# Fitting an antibody to a charged turn on a DUF6998 protein

This site on a DUF6998 domain-containing protein from Actinomycetota mixes chemistries at close quarters. Two aspartates sit in a tight turn, two arginines follow on the next strand, and hydrophobic side chains lie alongside. Burying a charge costs it contact with water, and a side chain that suits one neighbour may repel the next.

Target: MPTGELLAGYAATLAELRARGVLRTANAPAGDYGEWLVARAFGVELEANSAKSYDLVLDDGRRVQVKTRVVSDPPRNGQLQTSVFRSWGFDLAGLVLLREEDYHVVRAVLLPRDVVQQRARRSEHVNGASLQMTPELLRDPAAEDVTERLRQAALRG

Starting antibody Fv: VH: QVQLVQSGAEVKKPGSSVKVSCKASGGSSRIGAVSWVRQAPGQGLEWMGRIIPVTGKANYAQKFQGRVTITADESTSTAYMELSSLRSEDTAVYYCASFTLSIRPYVSLLDIWGQGTMVTVSS VL: DIQMTQSPSSLSASVGDRVTITCRASQGGKINVAWYQQKPGKAPKLLIYDNSKLHTGVPSRFSGSGSGTDFTFTISSLQPEDIATYYCQQSDSKHFTFGGGTKVEIK

Predicted starting complex, target first:
Amino acid sequence: MPTGELLAGYAATLAELRARGVLRTANAPAGDYGEWLVARAFGVELEANSAKSYDLVLDDGRRVQVKTRVVSDPPRNGQLQTSVFRSWGFDLAGLVLLREEDYHVVRAVLLPRDVVQQRARRSEHVNGASLQMTPELLRDPAAEDVTERLRQAALRG
Amino acid sequence: QVQLVQSGAEVKKPGSSVKVSCKASGGSSRIGAVSWVRQAPGQGLEWMGRIIPVTGKANYAQKFQGRVTITADESTSTAYMELSSLRSEDTAVYYCASFTLSIRPYVSLLDIWGQGTMVTVSS
Amino acid sequence: DIQMTQSPSSLSASVGDRVTITCRASQGGKINVAWYQQKPGKAPKLLIYDNSKLHTGVPSRFSGSGSGTDFTFTISSLQPEDIATYYCQQSDSKHFTFGGGTKVEIK
Repeated sequence: MPTGELLAGYAATLAELRARGVLRTANAPAGDYGEWLVARAFGVELEANSAKSYDLVLDDGRRVQVKTRVVSDPPRNGQLQTSVFRSWGFDLAGLVLLREEDYHVVRAVLLPRDVVQQRARRSEHVNGASLQMTPELLRDPAAEDVTERLRQAALRG
Repeated sequence: QVQLVQSGAEVKKPGSSVKVSCKASGGSSRIGAVSWVRQAPGQGLEWMGRIIPVTGKANYAQKFQGRVTITADESTSTAYMELSSLRSEDTAVYYCASFTLSIRPYVSLLDIWGQGTMVTVSS
Repeated sequence: DIQMTQSPSSLSASVGDRVTITCRASQGGKINVAWYQQKPGKAPKLLIYDNSKLHTGVPSRFSGSGSGTDFTFTISSLQPEDIATYYCQQSDSKHFTFGGGTKVEIK
């Protein structure tokens, strides 16, 4: 199959997922999908304002910023690093790992902002900090494992 | 230590409305959803509804649906409960109640209570 | 809305007695129950949350148990300062419901 036909199929798939409300952008789908999964798992709506430092609010009032990564087994270099946290106006980070072959939820946790601030590393040439989503981080005692909740949300489709 | 401070007692006539305020002050921790709970003299606790201040989203007990409006002003850390079409059986102490948001997963509970606001409805 | 049926409505017991109060939810499922103590003229005070967890500073003679639709609150050895009305409360993330209350007195 020619490369252009593959890209057209990819674009058509993204358009269908946007029509279903799973994706909100034309970008690579992992981030939008991770946000959608967390919102669906907790029965809440995503926040419409992209300028906010959080993606959704739980029913108790906790603000969640979702970070999603697509990983191989074993992870290749750089795959576990989140995009930067530019502000701390959230209560929980929702950390989601997707399997690169099929976007199956490998692991998902809710991690308190204070732990994120403690563990994140500041980059000198971007205004922000990032996490490495290592097994050790994801086993932090303060982390709430929500893997099965997200897997169930994915099945309901 | 977060405190919830409510507006003062009110005396109202039947058919009117009352609006009670609840201001969160002290401490550095955010609080979660704010509930309103009333208690008529000699009676039990009755949950009326709650609001999530950051979204403005409210849920009400079926009994009060249509008569109660709960709002919040996040800039002033204040929630409001307005009860309309007052009747004598609405005479009660009205409490606001909430909780500090946890760093860890938590179960919804009400561990911070306002001092209560007496509302008396009489001719 | 889920209804919470609390019993008994009142009880009288001696200092040192074991006191048991029950609540039954009208619907099963994932219900988290909290228990509150209220003394006259005061706001309620949280004692037990998440069915069985003791709130900070609450004496260990207070306990909670139960799951599904049936929940129990126990004072293992009643003390004079435990004279109060006790309430159960359920939450399902969006709605709270209180039981009718149990007035506890010393005979």

Nothing here is measured in a lab: the structures and the effects of substitutions are all computer predictions. H: and L: mark the antibody's heavy and light chains, target residues have no prefix, and each chain is numbered sequentially.

## CDR-H3 and its neighbours

The first design combines H:Thr100Ser, H:Leu101Phe, H:Pro105Val and H:Tyr106Leu. Initially, H:Thr100 has no stable contact, H:Leu101 rests on Gly61 and Arg62, H:Pro105 meets Glu144, and H:Tyr106 grazes Asp60 and Arg62.

Predicted affinity increases, and all four are kept. H:Phe101 additionally reaches Asp91, H:Val105 makes a backbone hydrogen bond to Arg62, and H:Leu106 settles against Phe42, Leu110 and Glu144. H:Ser100 remains unengaged. Covering hydrophobic surface plausibly helps, though no single substitution can take the credit.

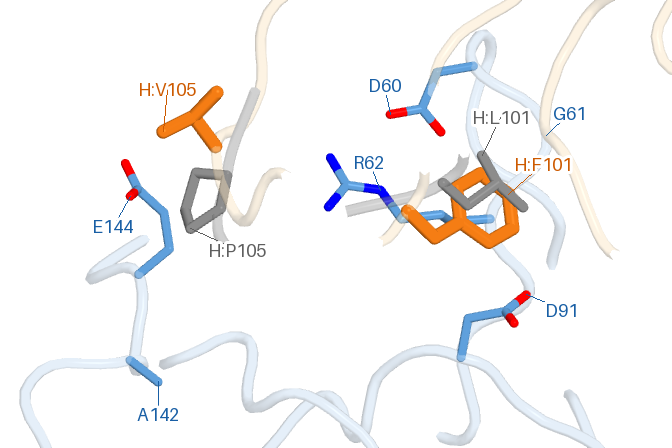
H:Leu101Phe and H:Pro105Val near Arg62, Asp91 and Glu144, with old side chains gray, new ones orange and target residues blue. Here and below, any dashes link polar atoms that lie close in one sampled model; some don't hold up in repeat predictions, and the text doesn't count them.

Next, H:Leu106Ile reshapes the side chain touching Phe42, Leu110 and Glu144. Predicted affinity is essentially unchanged, so leucine stays. Isoleucine keeps those partners and adds Leu58, suggesting that the patch accepts either aliphatic shape.

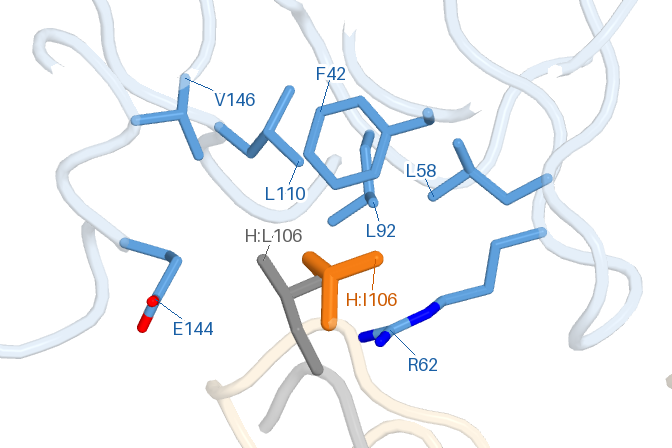
H:Leu106Ile among Phe42, Leu58, Leu110 and Glu144.

H:Phe101His and H:Arg104Tyr replace a ring lying on Gly61, Arg62 and Asp91, and an arginine that touches Pro112 and Ala142 and forms a salt bridge with Asp114. The pair underperforms in silico and is dropped. H:His101 retains only Arg62, while H:Tyr104 just brushes Arg62 and Glu144. Both positions lose contacts, so either could be responsible.

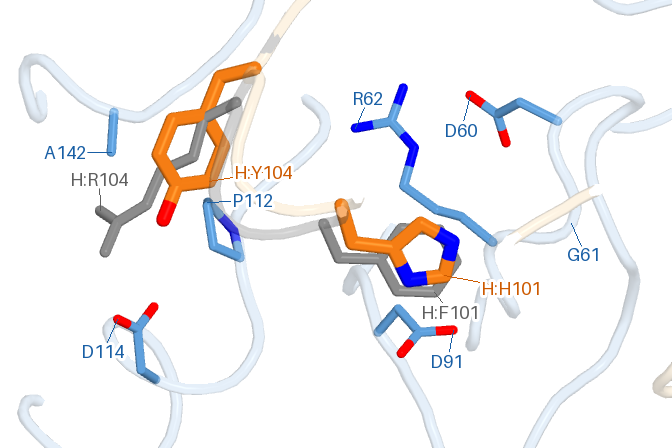
H:Phe101His and H:Arg104Tyr with Arg62, Asp91, Pro112 and Asp114.

Another design joins H:Val54Trp, H:Phe101His, H:Arg104His and L:Lys94Tyr. Besides the same two CDR-H3 residues, it replaces a valine against Val57 and Arg63 and a lysine salt-bridged to Asp59.

Predicted affinity decreases sharply, and none is kept. The antibody can no longer be placed reliably, so its new contacts are unknown. Tryptophan's bulk and the lost charge beside Asp59 are among the possible causes.

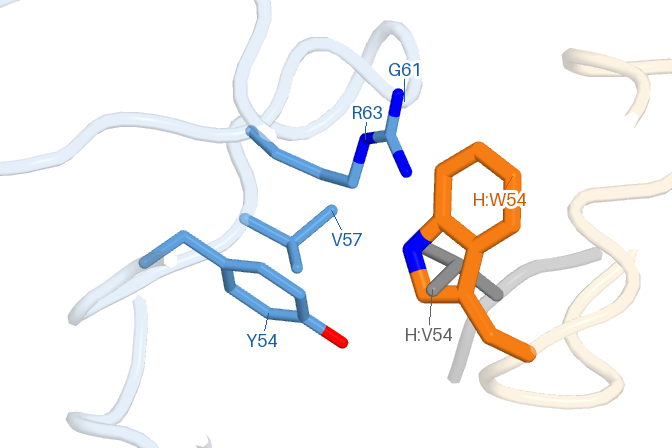
H:Val54Trp beside Tyr54, Val57, Gly61 and Arg63.

H:Phe101Leu with H:Leu106Ile revisits the ring on Gly61, Arg62 and Asp91 and the leucine on the hydrophobic patch. This combination is predicted to diminish binding and is set aside. H:Leu101 touches only Arg62, and H:Ile106 meets Leu58, Leu110 and Glu144. Since the isoleucine alone is neutral, losing phenylalanine is the likelier cause. Its broad, nonpolar face may cover this stretch better than leucine or histidine can.

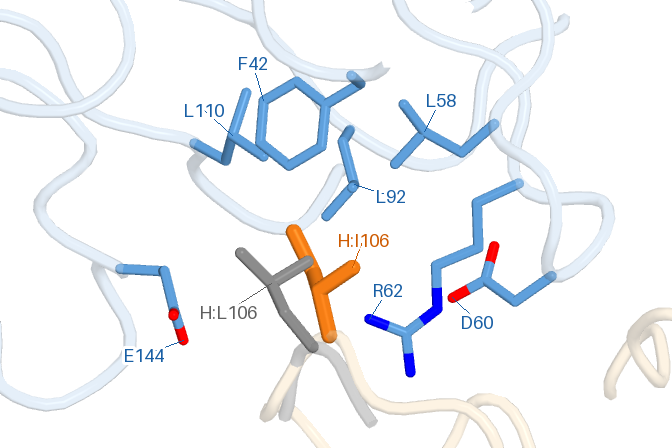
H:Leu106Ile near Phe42, Leu58, Leu110 and Glu144.

H:Pro53Leu and H:Arg104Pro change a CDR-H2 proline with no lasting contact and the arginine that reaches Pro112, Ala142 and Asp114. Together they outperform the best design so far in silico, and both carry forward.

H:Leu53 still has no regular partner, and H:Pro104 only skims Glu144. The Asp114 salt bridge disappears, as do the H:Phe101 contact with Gly61 and the hydrogen bonds from H:Ala33 to Asp60 and L:Ser93 to Asp59. Contacts do not explain the gain, although either substitution might favor a useful loop shape.

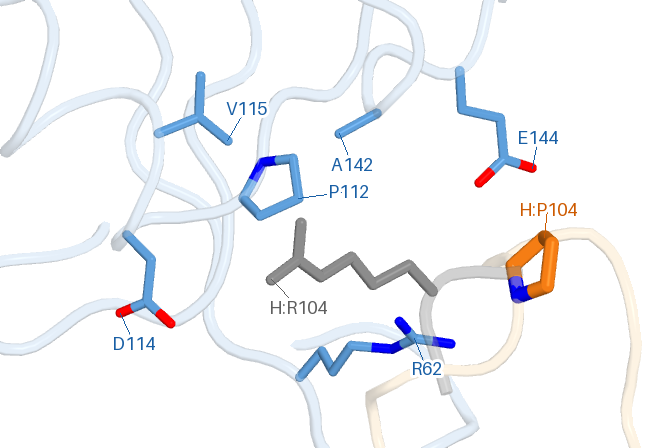
H:Arg104Pro with Pro112, Asp114, Ala142 and Glu144.

## Around Asp60

H:Gly32Ser and H:Phe99Asn alter a glycine that lightly touches Asp60 and Gly61 and a ring resting on Asp60 and Arg62. Predicted affinity decreases, so neither stays. H:Ser32 hydrogen-bonds to the Asp60 backbone and contacts Gly61 and Arg62, but H:Asn99 hardly reaches Asp60. Nearby, H:Ala33 and H:Arg50 lose packing against the aspartates, while H:Arg30 loses its hydrogen bond to Gly61 and approaches the like-charged Arg113. These costs may outweigh the new bond.

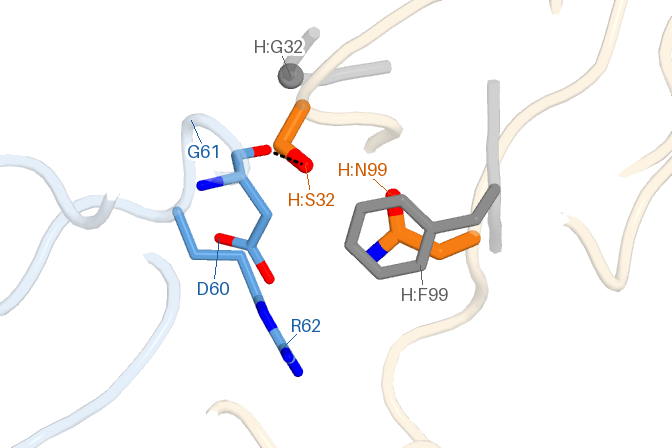
H:Gly32Ser and H:Phe99Asn along Asp60, Gly61 and Arg62.

H:Ala33Gly and H:Ile103Ala shorten one residue that sits against Asp60 and another that grazes Arg62. The design underperforms badly in silico and is discarded. H:Gly33 keeps little contact with Asp60, though H:Ala103 makes a backbone hydrogen bond to Arg62. H:Ile52 gains contacts with the turn, H:Arg50 loses its packing against Asp59, and L:Lys94 loses a hydrogen bond to Gly43. Smaller side chains and a more flexible backbone may loosen the fit, but the two effects cannot be separated.

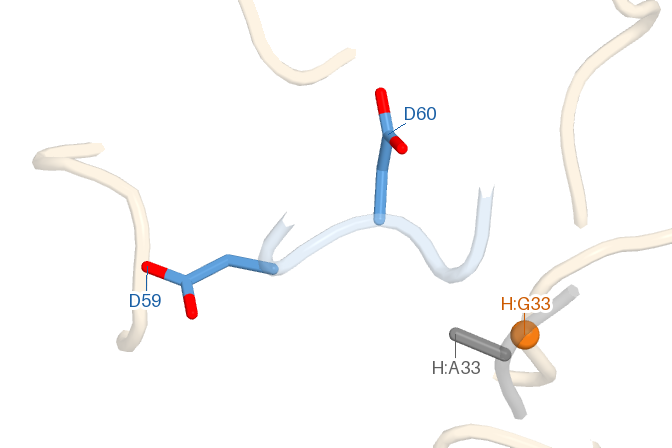
H:Ala33Gly next to Asp59 and Asp60.

## The light chain's CDR-L2

L:Asn51Thr changes a residue with no persistent target contact. Predicted affinity holds about level, and asparagine remains. Threonine finds no partner either, which probably explains the result, although H:Arg50 loses its packing against Asp59.

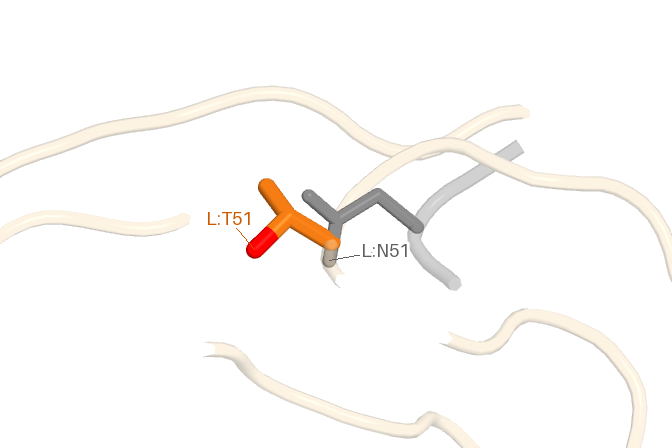
L:Asn51Thr, with no target residue close enough to draw.

## Across the turn from Asp59 to Arg62

H:Phe99Arg puts a positive charge in place of the ring on Asp60 and Arg62. It is predicted to boost binding and joins the best design so far. Arginine still lies against Asp60 and now forms a salt bridge with it, which neither phenylalanine nor asparagine can do. That attraction apparently outweighs repulsion from nearby Arg62.

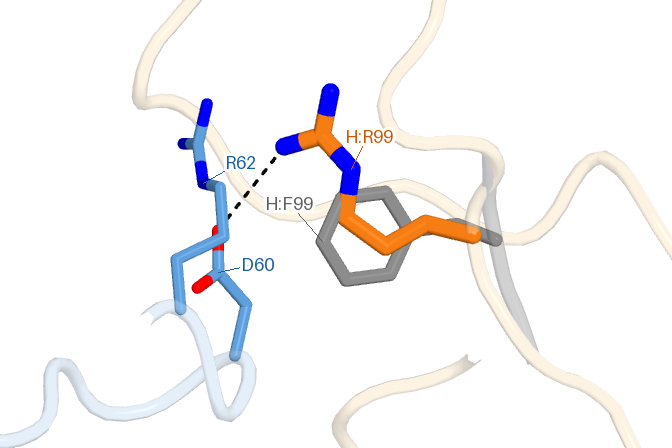
H:Phe99Arg beside Asp60 and Arg62.

H:Gly32His, H:Arg50Asn, H:Ile52Tyr and H:Pro104His arrive together. H:Arg50 and H:Ile52 both touch Asp59, with the arginine hydrogen-bonding to its backbone. H:Gly32 brushes Asp60 and Gly61, and H:Pro104 brushes Arg62 and Glu144.

Predicted affinity decreases steeply, and all four are rejected. No dependable binding arrangement emerges, so crowding of the turn by the new rings is only a guess.

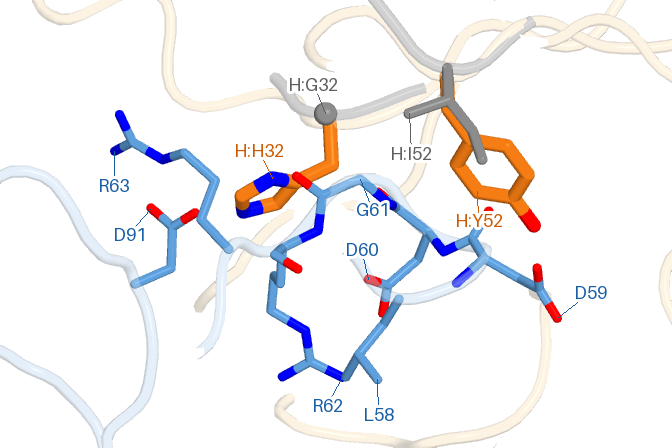
H:Ile52Tyr and H:Gly32His, overlaid on the earlier design's pose, near Asp59, Asp60, Gly61 and Arg62.

H:Ala33His enlarges a residue that, in the best design so far, touches Asp60 and shares a backbone-to-backbone hydrogen bond with it. The two designs perform about equally in silico, and alanine stays. Histidine loses the hydrogen bond but still leans on Asp60, so that packing may be sufficient.

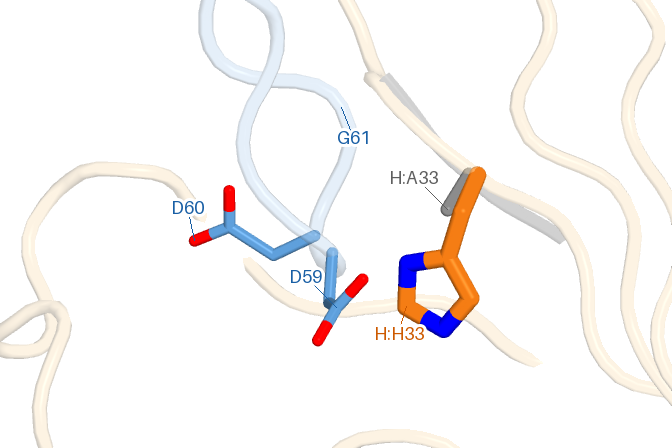
H:Ala33His with Asp59, Asp60 and Gly61.

H:Ile52Met swaps the branched side chain against Asp59 for a longer, unbranched one. The substitution is predicted to diminish binding and is not kept. Methionine touches both Asp59 and Gly61, but H:Val54 loses Val57. The stiffer isoleucine may support CDR-H2 packing better.

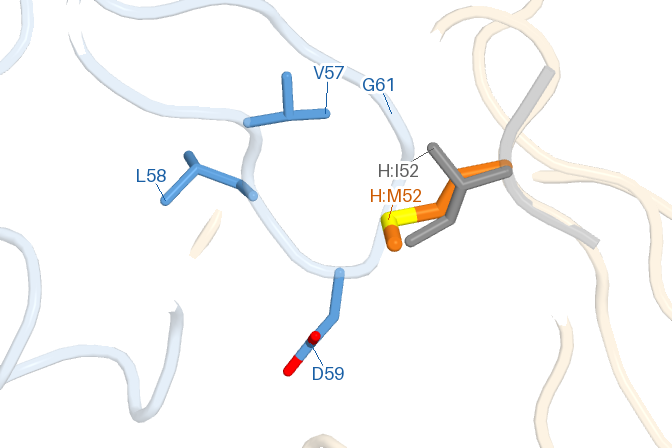
H:Ile52Met near Val57, Asp59 and Gly61.

With H:Arg99Lys, the residue salt-bridged to Asp60 changes shape but keeps its charge. Predicted affinity increases, and lysine is adopted. It makes the same salt bridge and also sits near Arg62, so the contacts leave the difference unexplained. Perhaps its compact charged tip fits more easily.

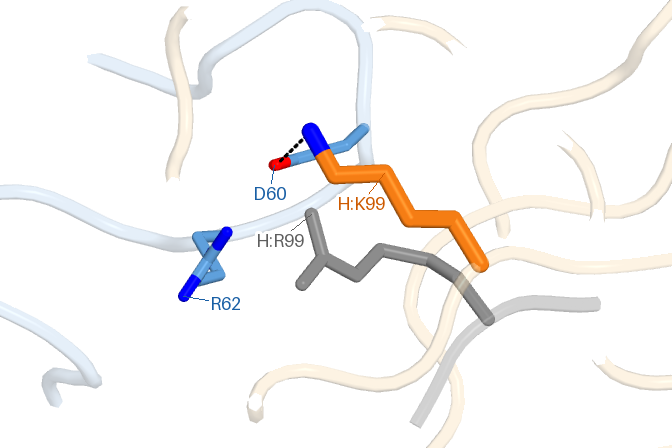
H:Arg99Lys alongside Asp60 and Arg62.

H:Arg50Asn replaces an arginine that now forms a salt bridge with Asp59 and a hydrogen bond to its backbone. Predicted affinity barely moves, and arginine is retained. Asparagine makes no stable contact, and L:Ser93 loses its packing against Asp59. The arginine thus seems dispensable, possibly because L:Lys94 also pairs with that aspartate.

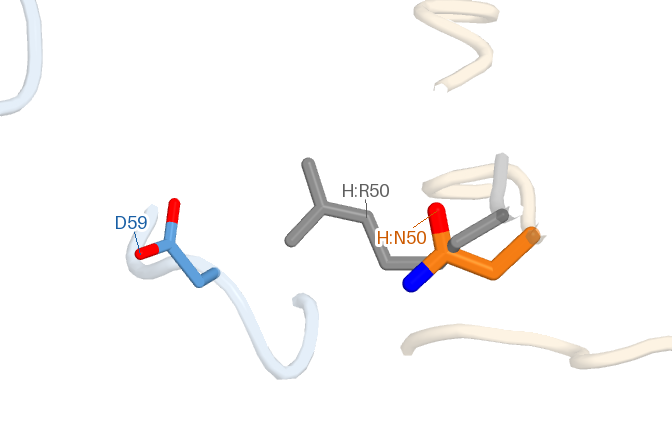
H:Arg50Asn near Asp59.

## The whole interface

The overall best design carries H:Pro53Leu, H:Phe99Lys, H:Thr100Ser, H:Leu101Phe, H:Arg104Pro, H:Pro105Val and H:Tyr106Leu. It far outperforms the starting antibody in silico, and its interface is predicted with confidence.

Final sequence: VH: QVQLVQSGAEVKKPGSSVKVSCKASGGSSRIGAVSWVRQAPGQGLEWMGRIILVTGKANYAQKFQGRVTITADESTSTAYMELSSLRSEDTAVYYCASKSFSIPVLVSLLDIWGQGTMVTVSS VL: DIQMTQSPSSLSASVGDRVTITCRASQGGKINVAWYQQKPGKAPKLLIYDNSKLHTGVPSRFSGSGSGTDFTFTISSLQPEDIATYYCQQSDSKHFTFGGGTKVEIK

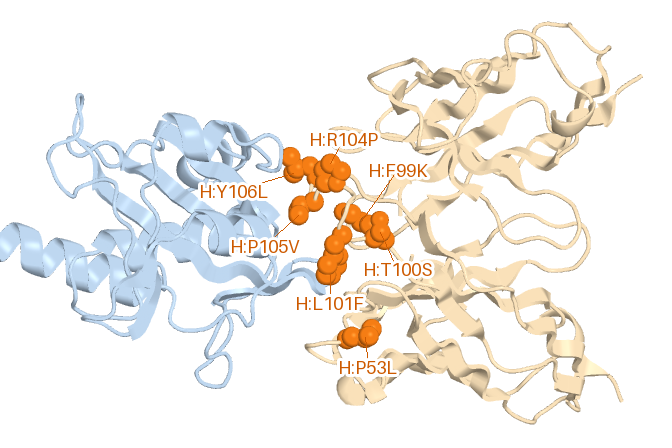
The final complex, with the target pale blue, the antibody pale orange and side chains that differ from the start as orange spheres.

The predictions favor a positive side chain at H:99 facing Asp60, with lysine ahead of arginine. In the model, L:Lys94 and H:Arg50 pair with Asp59, though the latter is replaceable, and H:Arg30 pairs with Asp91.

Around these charges, they favor nonpolar packing: phenylalanine at H:101 against Arg62, isoleucine at H:52 against Asp59, and leucine or isoleucine at H:106 near Phe42. H:Val105 covers Phe42, Leu58 and Leu110, H:Val54 covers Val57, and backbone hydrogen bonds tie CDR-H3 to Arg62 and Glu144.

The same predictions argue against methionine at H:52 and, with less certainty, smaller side chains at H:101. They also discourage trimming H:33 and H:103 together, or introducing several new rings around the site at once.